Substitutions in an antibody Fv against a CENP-V/GFA domain protein

The target was a CENP-V/GFA domain-containing protein from leotiomyceta.

Target sequence: MEGTCLCGAVTVTINDSELFSRPRGHLCHCLNCRKTASSAFGSNLAIESEKVTIKGAENMNVYADYDTTSGKCVRRHFCKTCGNPIQSIAEAYPGKTILKMGIFEKVMTPEWESFVKDRHPWISGLEGAVQFKAESGGEKV

Starting Fv, numbered sequentially along each chain: VH: EVQLLESGGGLVQPGGSLRLSCAASGLTFSKSDMTWVRQAPGKGLEWVSGIESYGGLTYYADSVKGRFTISRDNSKNTLYLQMNSLRAEDTAVYYCAKDDPDKGYFDYWGQGTLVTVSS VL: DIQMTQSPSSLSASVGDRVTITCRSSQGVRKGVAWYQQKPEKAPQSLIYAADKLPSGVPSRFSGSGSGTDFTLTISNLQPEDFATYYCQQRAMYPQTFGGGTKVEIK

In silico complex, binder last:
């Protein structure tokens, strides 16, 4: 499956034959994800880095964000021409990249939501998705 | 024990070229972001170039962009800086430095190698 | 590029003093600031990361503070081995620029 940034300078290919049969997408409602997505929430896929190919990677820049809930750096990559967020690299997800799913035309149904304590009150929880109060894999609600 | 060892410095004329090397040991080089930092005699630190471990992205200070090329060979645990079209203002001690993958600061530095650009 | 304005450029102090070094970035860098110590003819060494965190092995008399654009390195109870040059660095965006340095000299 292939996605591109708005201007087309960066192309991301996901090489996973089970992408839609075993989806791993999630929504994140934390303020940092809302800011970086410029949206009411972030739409993410945490996937093994070896399954991802990036064409035009030289057209990305990075913002190294140290002001995170974990206290660890998150490296937020974006297209330096059009500003489109592409991926984040975080130590909390070793060997993985966190793709920003807005660059893809087709997005699998998210399987969980994180930081639902920060979800806007006018947004309902996604039916069938696991609801984490904060970090993925933490306390459920 | 982590060690970073720079080499390849020396005296060169303006317009000339040099290739610096940084041999790394005692660390997982392929997972480490690497950086070149320089210091002109009697001056402060200047960030020169960086290369990410993921995706091989490279970055340059404006003062060297188009003249310097950073690269890495993960099979040899070695960082490189190809310096072309050298100018007198490139005269400095060149350090290689390793980022800590979690904290994003230079947790290890080499001893430096001197590059002198002079007629 | 993000400029880092460090002050003072030098200071004189006595053993036991508390000294304060400031750094201001031209743009917001959140907590993306590191501090380094450099002794004459030596490579720099890390003192502070993420504005206010100490690496293992760094003495507790060193502390950092700040977020956004204004950052401070404080050395309490200055020791003879602390006479060196100190640099701040922003690490939020490439190029990851350094401040101009502060030389701390014994009085």
């Amino acid at each position: 499956m292939e996605g591109t940034c708005l201007c087309g300078a960066v192309t991301v290919t996901i090489n996973d034959s089970e992408l839609f049969s075993r989806p791993r997408g999630h929504l994140c409602h934390c303020l940092n994800c809302r800011k970086t997505a410029s949206s009411a929430f972030g739409s993410n896929l945490a996937i093994e880095s070896e399954k991802v190919t990036i064409k035009g990677a030289e057209n990305m820049n990075v913002y190294a964000d140290y002001d995170t809930t974990s206290g660890k750096c998150v490296r937020r990559h974006f297209c330096k021409t059009c500003g489109n967020p592409i991926q984040s690299i975080a130590e909390a997800y070793p060997g993985k990249t966190i793709l920003k799913m807005g660059i893809f035309e087709k997005v699998m149904t998210p399987e969980w939501e994180s930081f639902v304590k920060d979800r806007h009150p006018w947004i309902s929880g996604l039916e069938g998705a696991v609801q984490f109060k904060a970090e993925s894999g933490g306390e459920k609600v | 024990e982590v060690q970073l060892l720079e080499s390849g410095g020396g005296l060169v004329q303006p317009g000339g070229s040099l290739r610096l090397s940084c041999a790394a040991s005692g660390l997982t080089f392929s997972k480490s972001d690497m950086t070149w930092v320089r210091q002109a005699p009697g001056k402060g630190l200047e960030w020169v170039s960086g290369i990410e471990s993921y995706g091989g992205l490279t970055y340059y200070a404006d003062s060297v962009k188009g003249r310097f090329t950073i690269s890495r060979d993960n099979s040899k645990n070695t960082l490189y800086l190809q310096m072309n079209s050298l100018r007198a203002e490139d005269t400095a001690v060149y350090y290689c430095a390793k980022d800590d993958p979690d904290k994003g600061y230079f947790d290890y530095w080499g001893q430096g190698t001197l590059v002198t650009v002079s007629s | 590029d993000i400029q880092m304005t460090q002050s003072p450029s030098s200071l004189s102090a006595s053993v036991g003093d508390r000294v304060t070094i400031t750094c201001r970035s031209s743009q917001g860098v959140r907590k993306g600031v590191a501090w380094y110590q450099q002794k004459p003819e030596k490579a720099p060494q890390s003192l502070i990361y993420a504005a206010d965190k100490l690496p293992s092995g760094v003495p507790s008399r060193f502390s950092g503070s700040g977020s956004g654009t204004d950052f401070t390195l404080t050395i309490s109870n200055l020791q003879p081995e602390d006479f060196a040059t100190y640099y701040c660095q922003q690490r939020a965006m490439y190029p990851q620029t350094f401040g101009g340095g502060t030389k701390v000299e014994i009085k």

All structures and effects on binding were computed predictions, and none was measured.

Heavy Y59S, heavy D102L and light R91N together were likely a setback for binding. In CDR-H2, S59 lost the tyrosine's faint contact with target N61 and V62. In CDR-H3, L102 removed a negative charge near target E91 and still packed there, but lost the backbone hydrogen bond to target C73. In CDR-L3, N91 lay against target Y66, as the arginine had. No single substitution could be blamed.

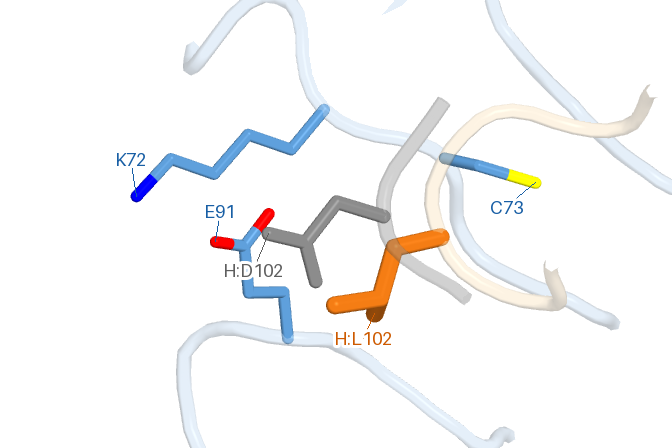
Heavy D102L near target K72, C73 and E91, with the old side chain gray, the new one orange and target residues blue. Throughout, dashed lines are the polar contacts of just the one model drawn; the text counts only contacts that most of the models share.

With light R91Y alone, the Fv ended up a much weaker predicted binder. The arginine had packed against target Y66, whereas the tyrosine variant could not be placed reliably on the target. A rigid ring may have fitted poorly where a flexible chain had been.

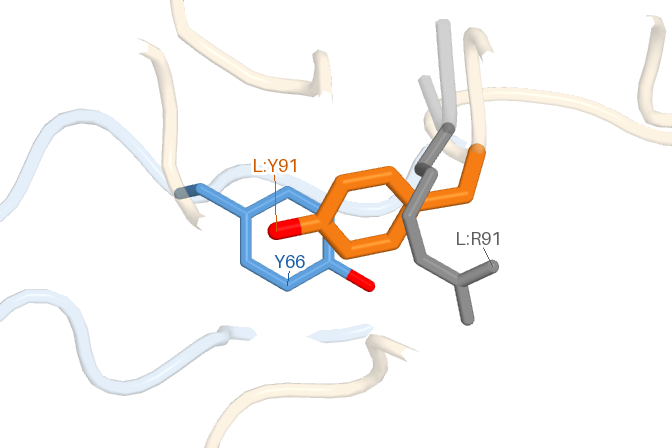
Light R91Y beside target Y66.

The predicted verdict on light G32S was reduced binding. This CDR-L1 glycine had just grazed target Y66, and with serine the binding arrangement became uncertain. The position may have needed glycine's small size or backbone freedom.

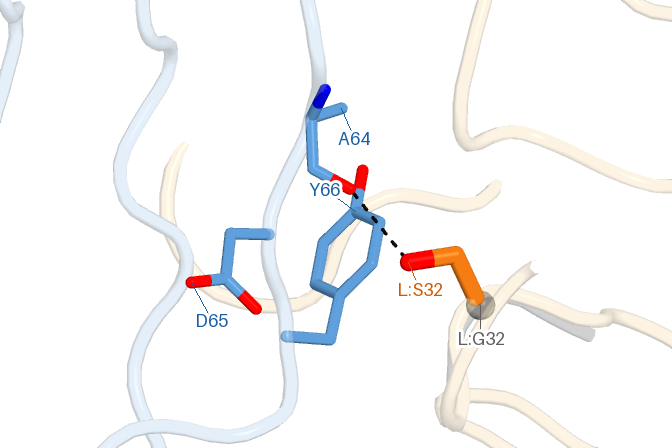
Light G32S near target A64, D65 and Y66.

Combining heavy D102G, heavy G104K and light Y94R greatly weakened predicted binding. Heavy D102 and G104 had made backbone hydrogen bonds to target C73 and Y66, respectively, and light Y94 had brushed target R75. The variant had no dependable pose. Changed CDR-H3 flexibility or added positive charge near target R75 could have contributed.

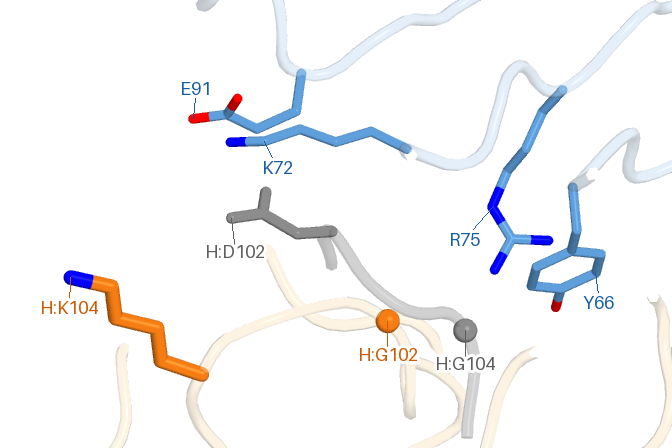
Heavy D102G and G104K near target Y66, K72, R75 and E91, with the variant overlaid on the earlier design's pose.

For light R91F, the binding prediction was unfavorable. Phenylalanine kept the packing on target Y66, and heavy D99 gained a salt bridge to target R75, but light R30 stopped packing on target D65. Both aromatics tried here had fared worse than arginine, suggesting that a ring did not suit this spot.

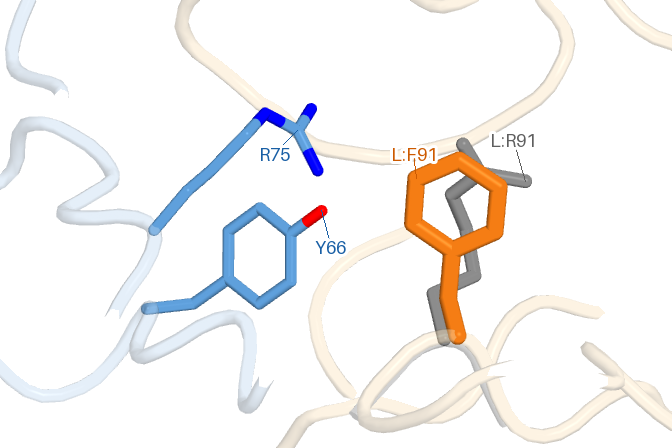
Light R91F near target Y66 and R75.

Light G32A was likely a setback for binding. As with serine, glycine's slight contact with target Y66 gave way to an uncertain pose. Even a methyl group was poorly tolerated, which supported a need for space or an unusual backbone conformation.

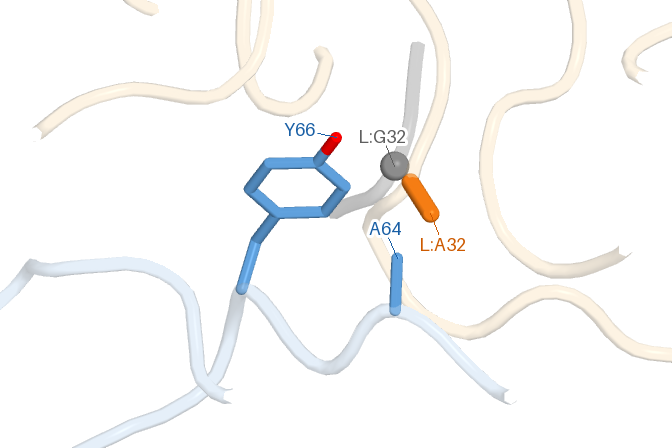
Light G32A near target A64 and Y66.

With heavy P101Y, the Fv became a stronger predicted binder. The CDR-H3 proline had made no consistent contact, while tyrosine packed against target A64 and R75 and formed a backbone hydrogen bond to target Y66. Light R91 switched from packing on target Y66 to hydrogen bonding with it, and heavy D102 lost its bond to target C73. The ring probably helped by covering unused surface, since aromatics pack well against arginine. This became the working design.

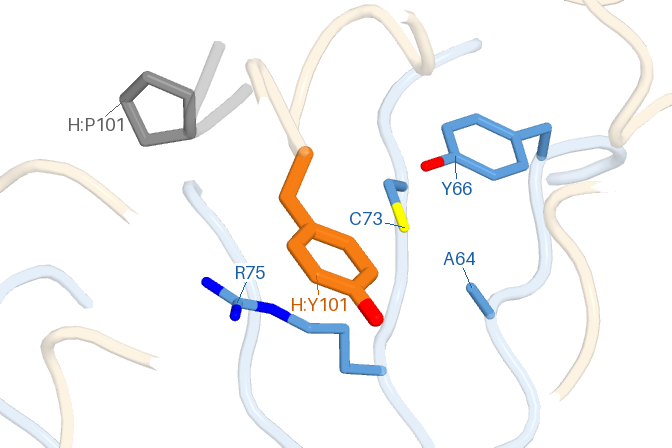
Heavy P101Y among target A64, Y66, C73 and R75.

The predicted verdict on heavy Y54T was essentially unchanged binding. The CDR-H2 tyrosine had packed on target S49 and I89 and hydrogen bonded to target Q87, whereas threonine made no lasting contact. Heavy E52 also lost a salt bridge to target R75, while heavy Y101 gained packing on target C73. The contacts did not explain why these losses cost so little. The working design kept Y54.

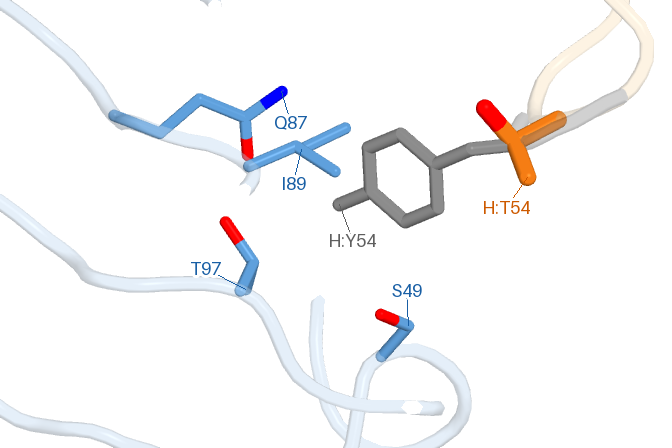
Heavy Y54T near target S49, Q87, I89 and T97.

Heavy G55Q with light M93L strengthened predicted binding. In CDR-H2, glycine had offered no stable contact, and the glutamine reached target Q87 with a hydrogen bond, plausible for two amides that can each donate and accept. In CDR-L3, methionine had packed on target Y63 and F78, and leucine retained only F78. The new bond was an appealing explanation, but neither substitution was tested alone. Both were carried forward.

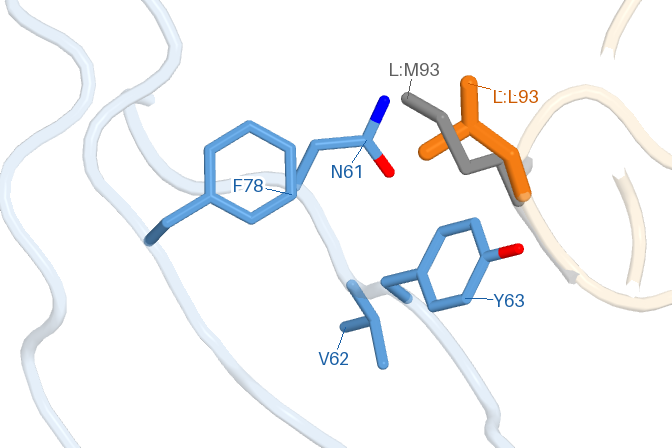
Light M93L near target N61, V62, Y63 and F78.

For light R30K, the binding prediction was favorable. The CDR-L1 arginine had packed on target Y63, D65 and D67, with a salt bridge to D65 and a hydrogen bond to the D67 backbone, but it also lay near the positive target K35. Lysine made just a salt bridge to target D67. Elsewhere, light L93 gained packing on target Y63 and heavy Q55 on target S49, while light G28 and K31 lost contacts. Less repulsion from target K35, or a small resettling of the Fv, may have outweighed the losses. K30 joined the working design.

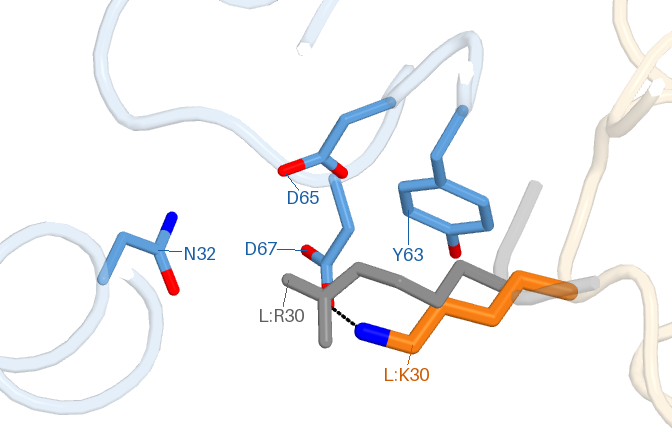
Light R30K near target N32, Y63, D65 and D67.

Heavy D33W, heavy Y101W and light R91G together were likely an improvement in binding. In CDR-H1, D33 had formed a salt bridge to target R75 but sat near the like-charged target E91. W33 instead packed on target R75 and I89. Heavy W101 gave up the tyrosine's contacts with target A64 and Y66, packing on target R75, I89, A90 and E91 and making a backbone hydrogen bond to R75. Light position 91 made only marginal contacts before and after.

Heavy D102 regained its bond to target C73 and formed a salt bridge to target K72, although it again neared target E91. Heavy E52 lost its salt bridge to target R75. Broad indole rings seemed to suit this patch of arginine and nonpolar surface, and glycine may have made room, but the contributions could not be separated. All three were kept.

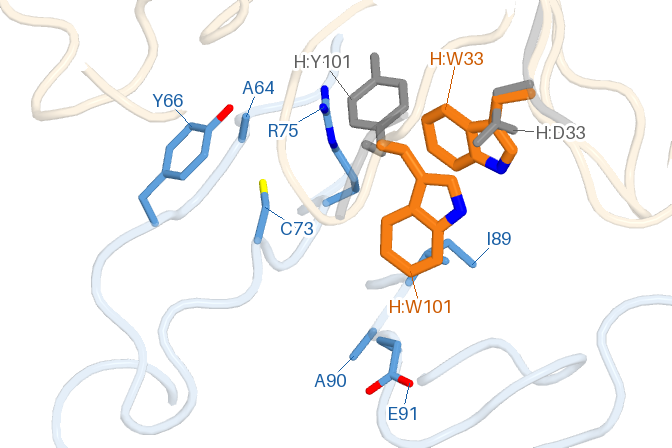
Heavy Y101W and D33W near target A64, Y66, C73, R75, I89, A90 and E91.

With light V29I, the Fv was predicted to bind much like the working design. Neither side chain at this CDR-L1 position engaged the target consistently, so the extra carbon probably had little to act on. V29 stayed.

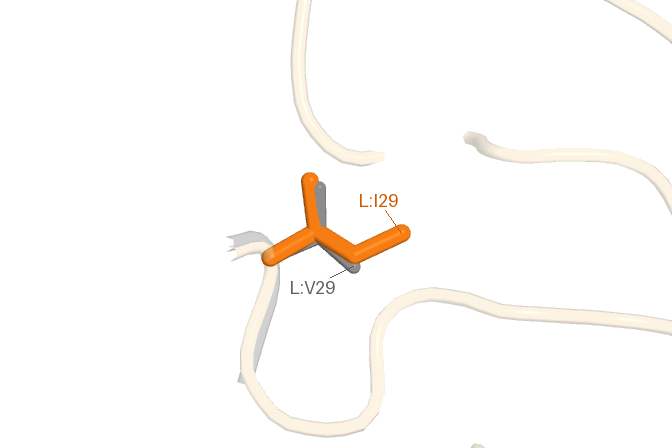
Light V29I, with no target residue close enough to draw.

The predicted verdict on heavy Y59R, light L93Y and light Y94M was sharply reduced binding. Heavy Y59 and light Y94 had both packed on target V62, and their replacements only skimmed it. Light position 94 also lost its backbone hydrogen bond to target N61, while light Y93 kept target Y63 but lost F78. Heavy D99 gained a salt bridge to target R75. Looser packing along this target strand probably outweighed that gain, and the set was dropped.

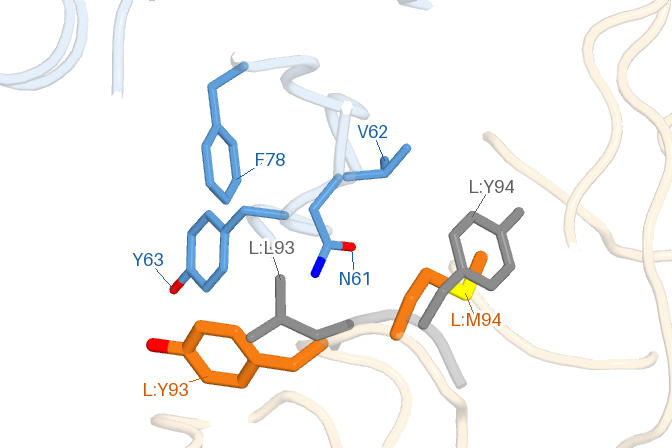
Light L93Y and Y94M near target N61, V62, Y63 and F78.

Light Q96E weakened predicted binding. Both glutamine and glutamate in this CDR-L3 position made only glancing contact with target R75, so the new charge gained no salt bridge, and heavy Q55 lost its packing on target S49. Partly burying an unpaired charge may have been costly. Q96 was retained.

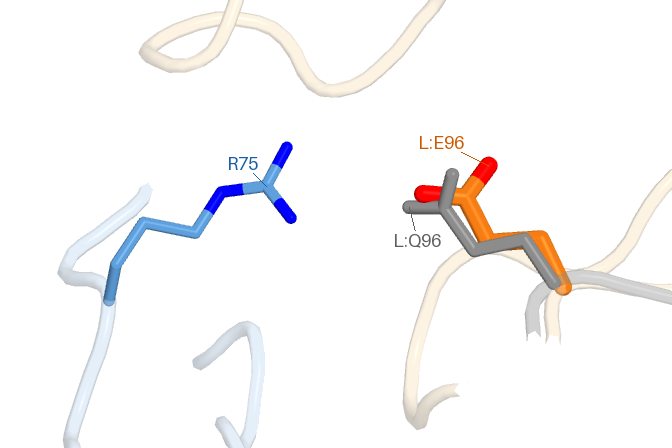
Light Q96E near target R75.

For heavy L57F, light G32K and light L93P, the binding prediction was strongly unfavorable. In CDR-H2, F57 turned leucine's loose contacts into packing on target I54, A57 and M60. Light K32 packed on target Y63 and Y66 and hydrogen bonded to the target A64 backbone, where glycine had hardly made contact. Light P93, however, lost target Y63 and F78. Heavy W33, Y54 and D102 lost contacts with target I89, S49 and K72, respectively, although heavy D99 paired with target R75. The added bulk may have displaced the Fv, consistent with the earlier results at light G32, but the proline could also have been responsible. None was kept.

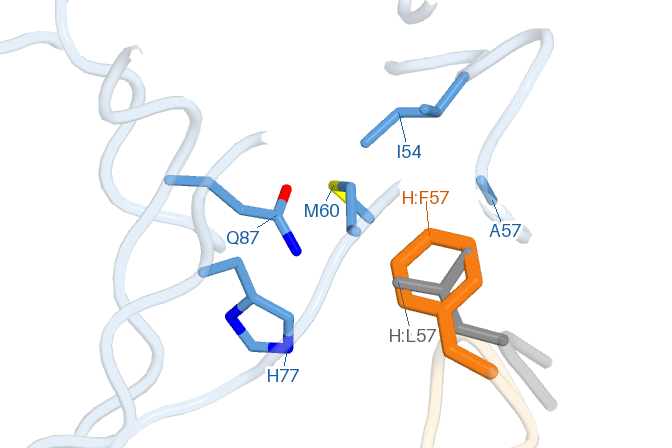
Heavy L57F near target I54, A57, M60, H77 and Q87.

The best design overall carried heavy D33W, G55Q and P101W with light R30K, R91G and M93L. Its interface was confidently modelled, and it was predicted to bind far better than the starting Fv.

Final sequence: VH: EVQLLESGGGLVQPGGSLRLSCAASGLTFSKSWMTWVRQAPGKGLEWVSGIESYQGLTYYADSVKGRFTISRDNSKNTLYLQMNSLRAEDTAVYYCAKDDWDKGYFDYWGQGTLVTVSS VL: DIQMTQSPSSLSASVGDRVTITCRSSQGVKKGVAWYQQKPEKAPQSLIYAADKLPSGVPSRFSGSGSGTDFTLTISNLQPEDFATYYCQQGALYPQTFGGGTKVEIK

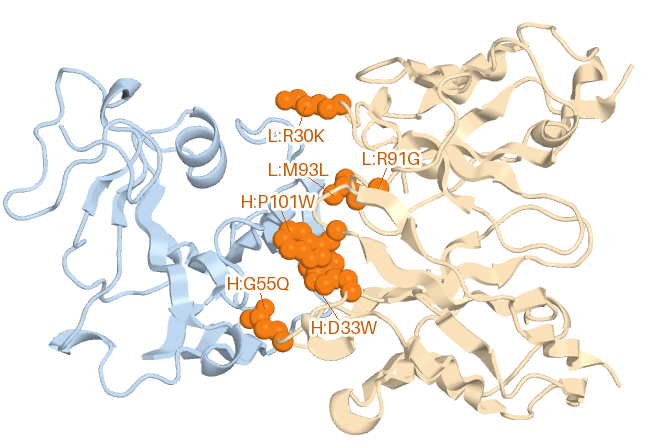
The final complex, with the target pale blue, the binder pale orange and side chains that differ from the start as orange spheres.

The predictions favored large aromatics at heavy 33 and 101 over target R75 and I89, with the evidence clearest at 101. Around them, the best design used heavy D102 and G104 for backbone hydrogen bonds to target C73 and Y66, an amide at heavy 55 for target Q87, and lysine at light 30 for target D67. Along target N61 to A64, the favored arrangement had tyrosines at heavy 59 and light 94 against V62, leucine at light 93 against Y63 and F78, and a backbone bond from light A92. Several of these preferences rested on combined substitutions.

Heavy 54 and light 29 tolerated the replacements tried. The predictions argued against replacing light G32, placing an aromatic at light 91 or putting an acid at light 96. They also gave little reason to chase salt bridges to target R75, since one from heavy D99 appeared repeatedly in weaker designs, while the best design had none.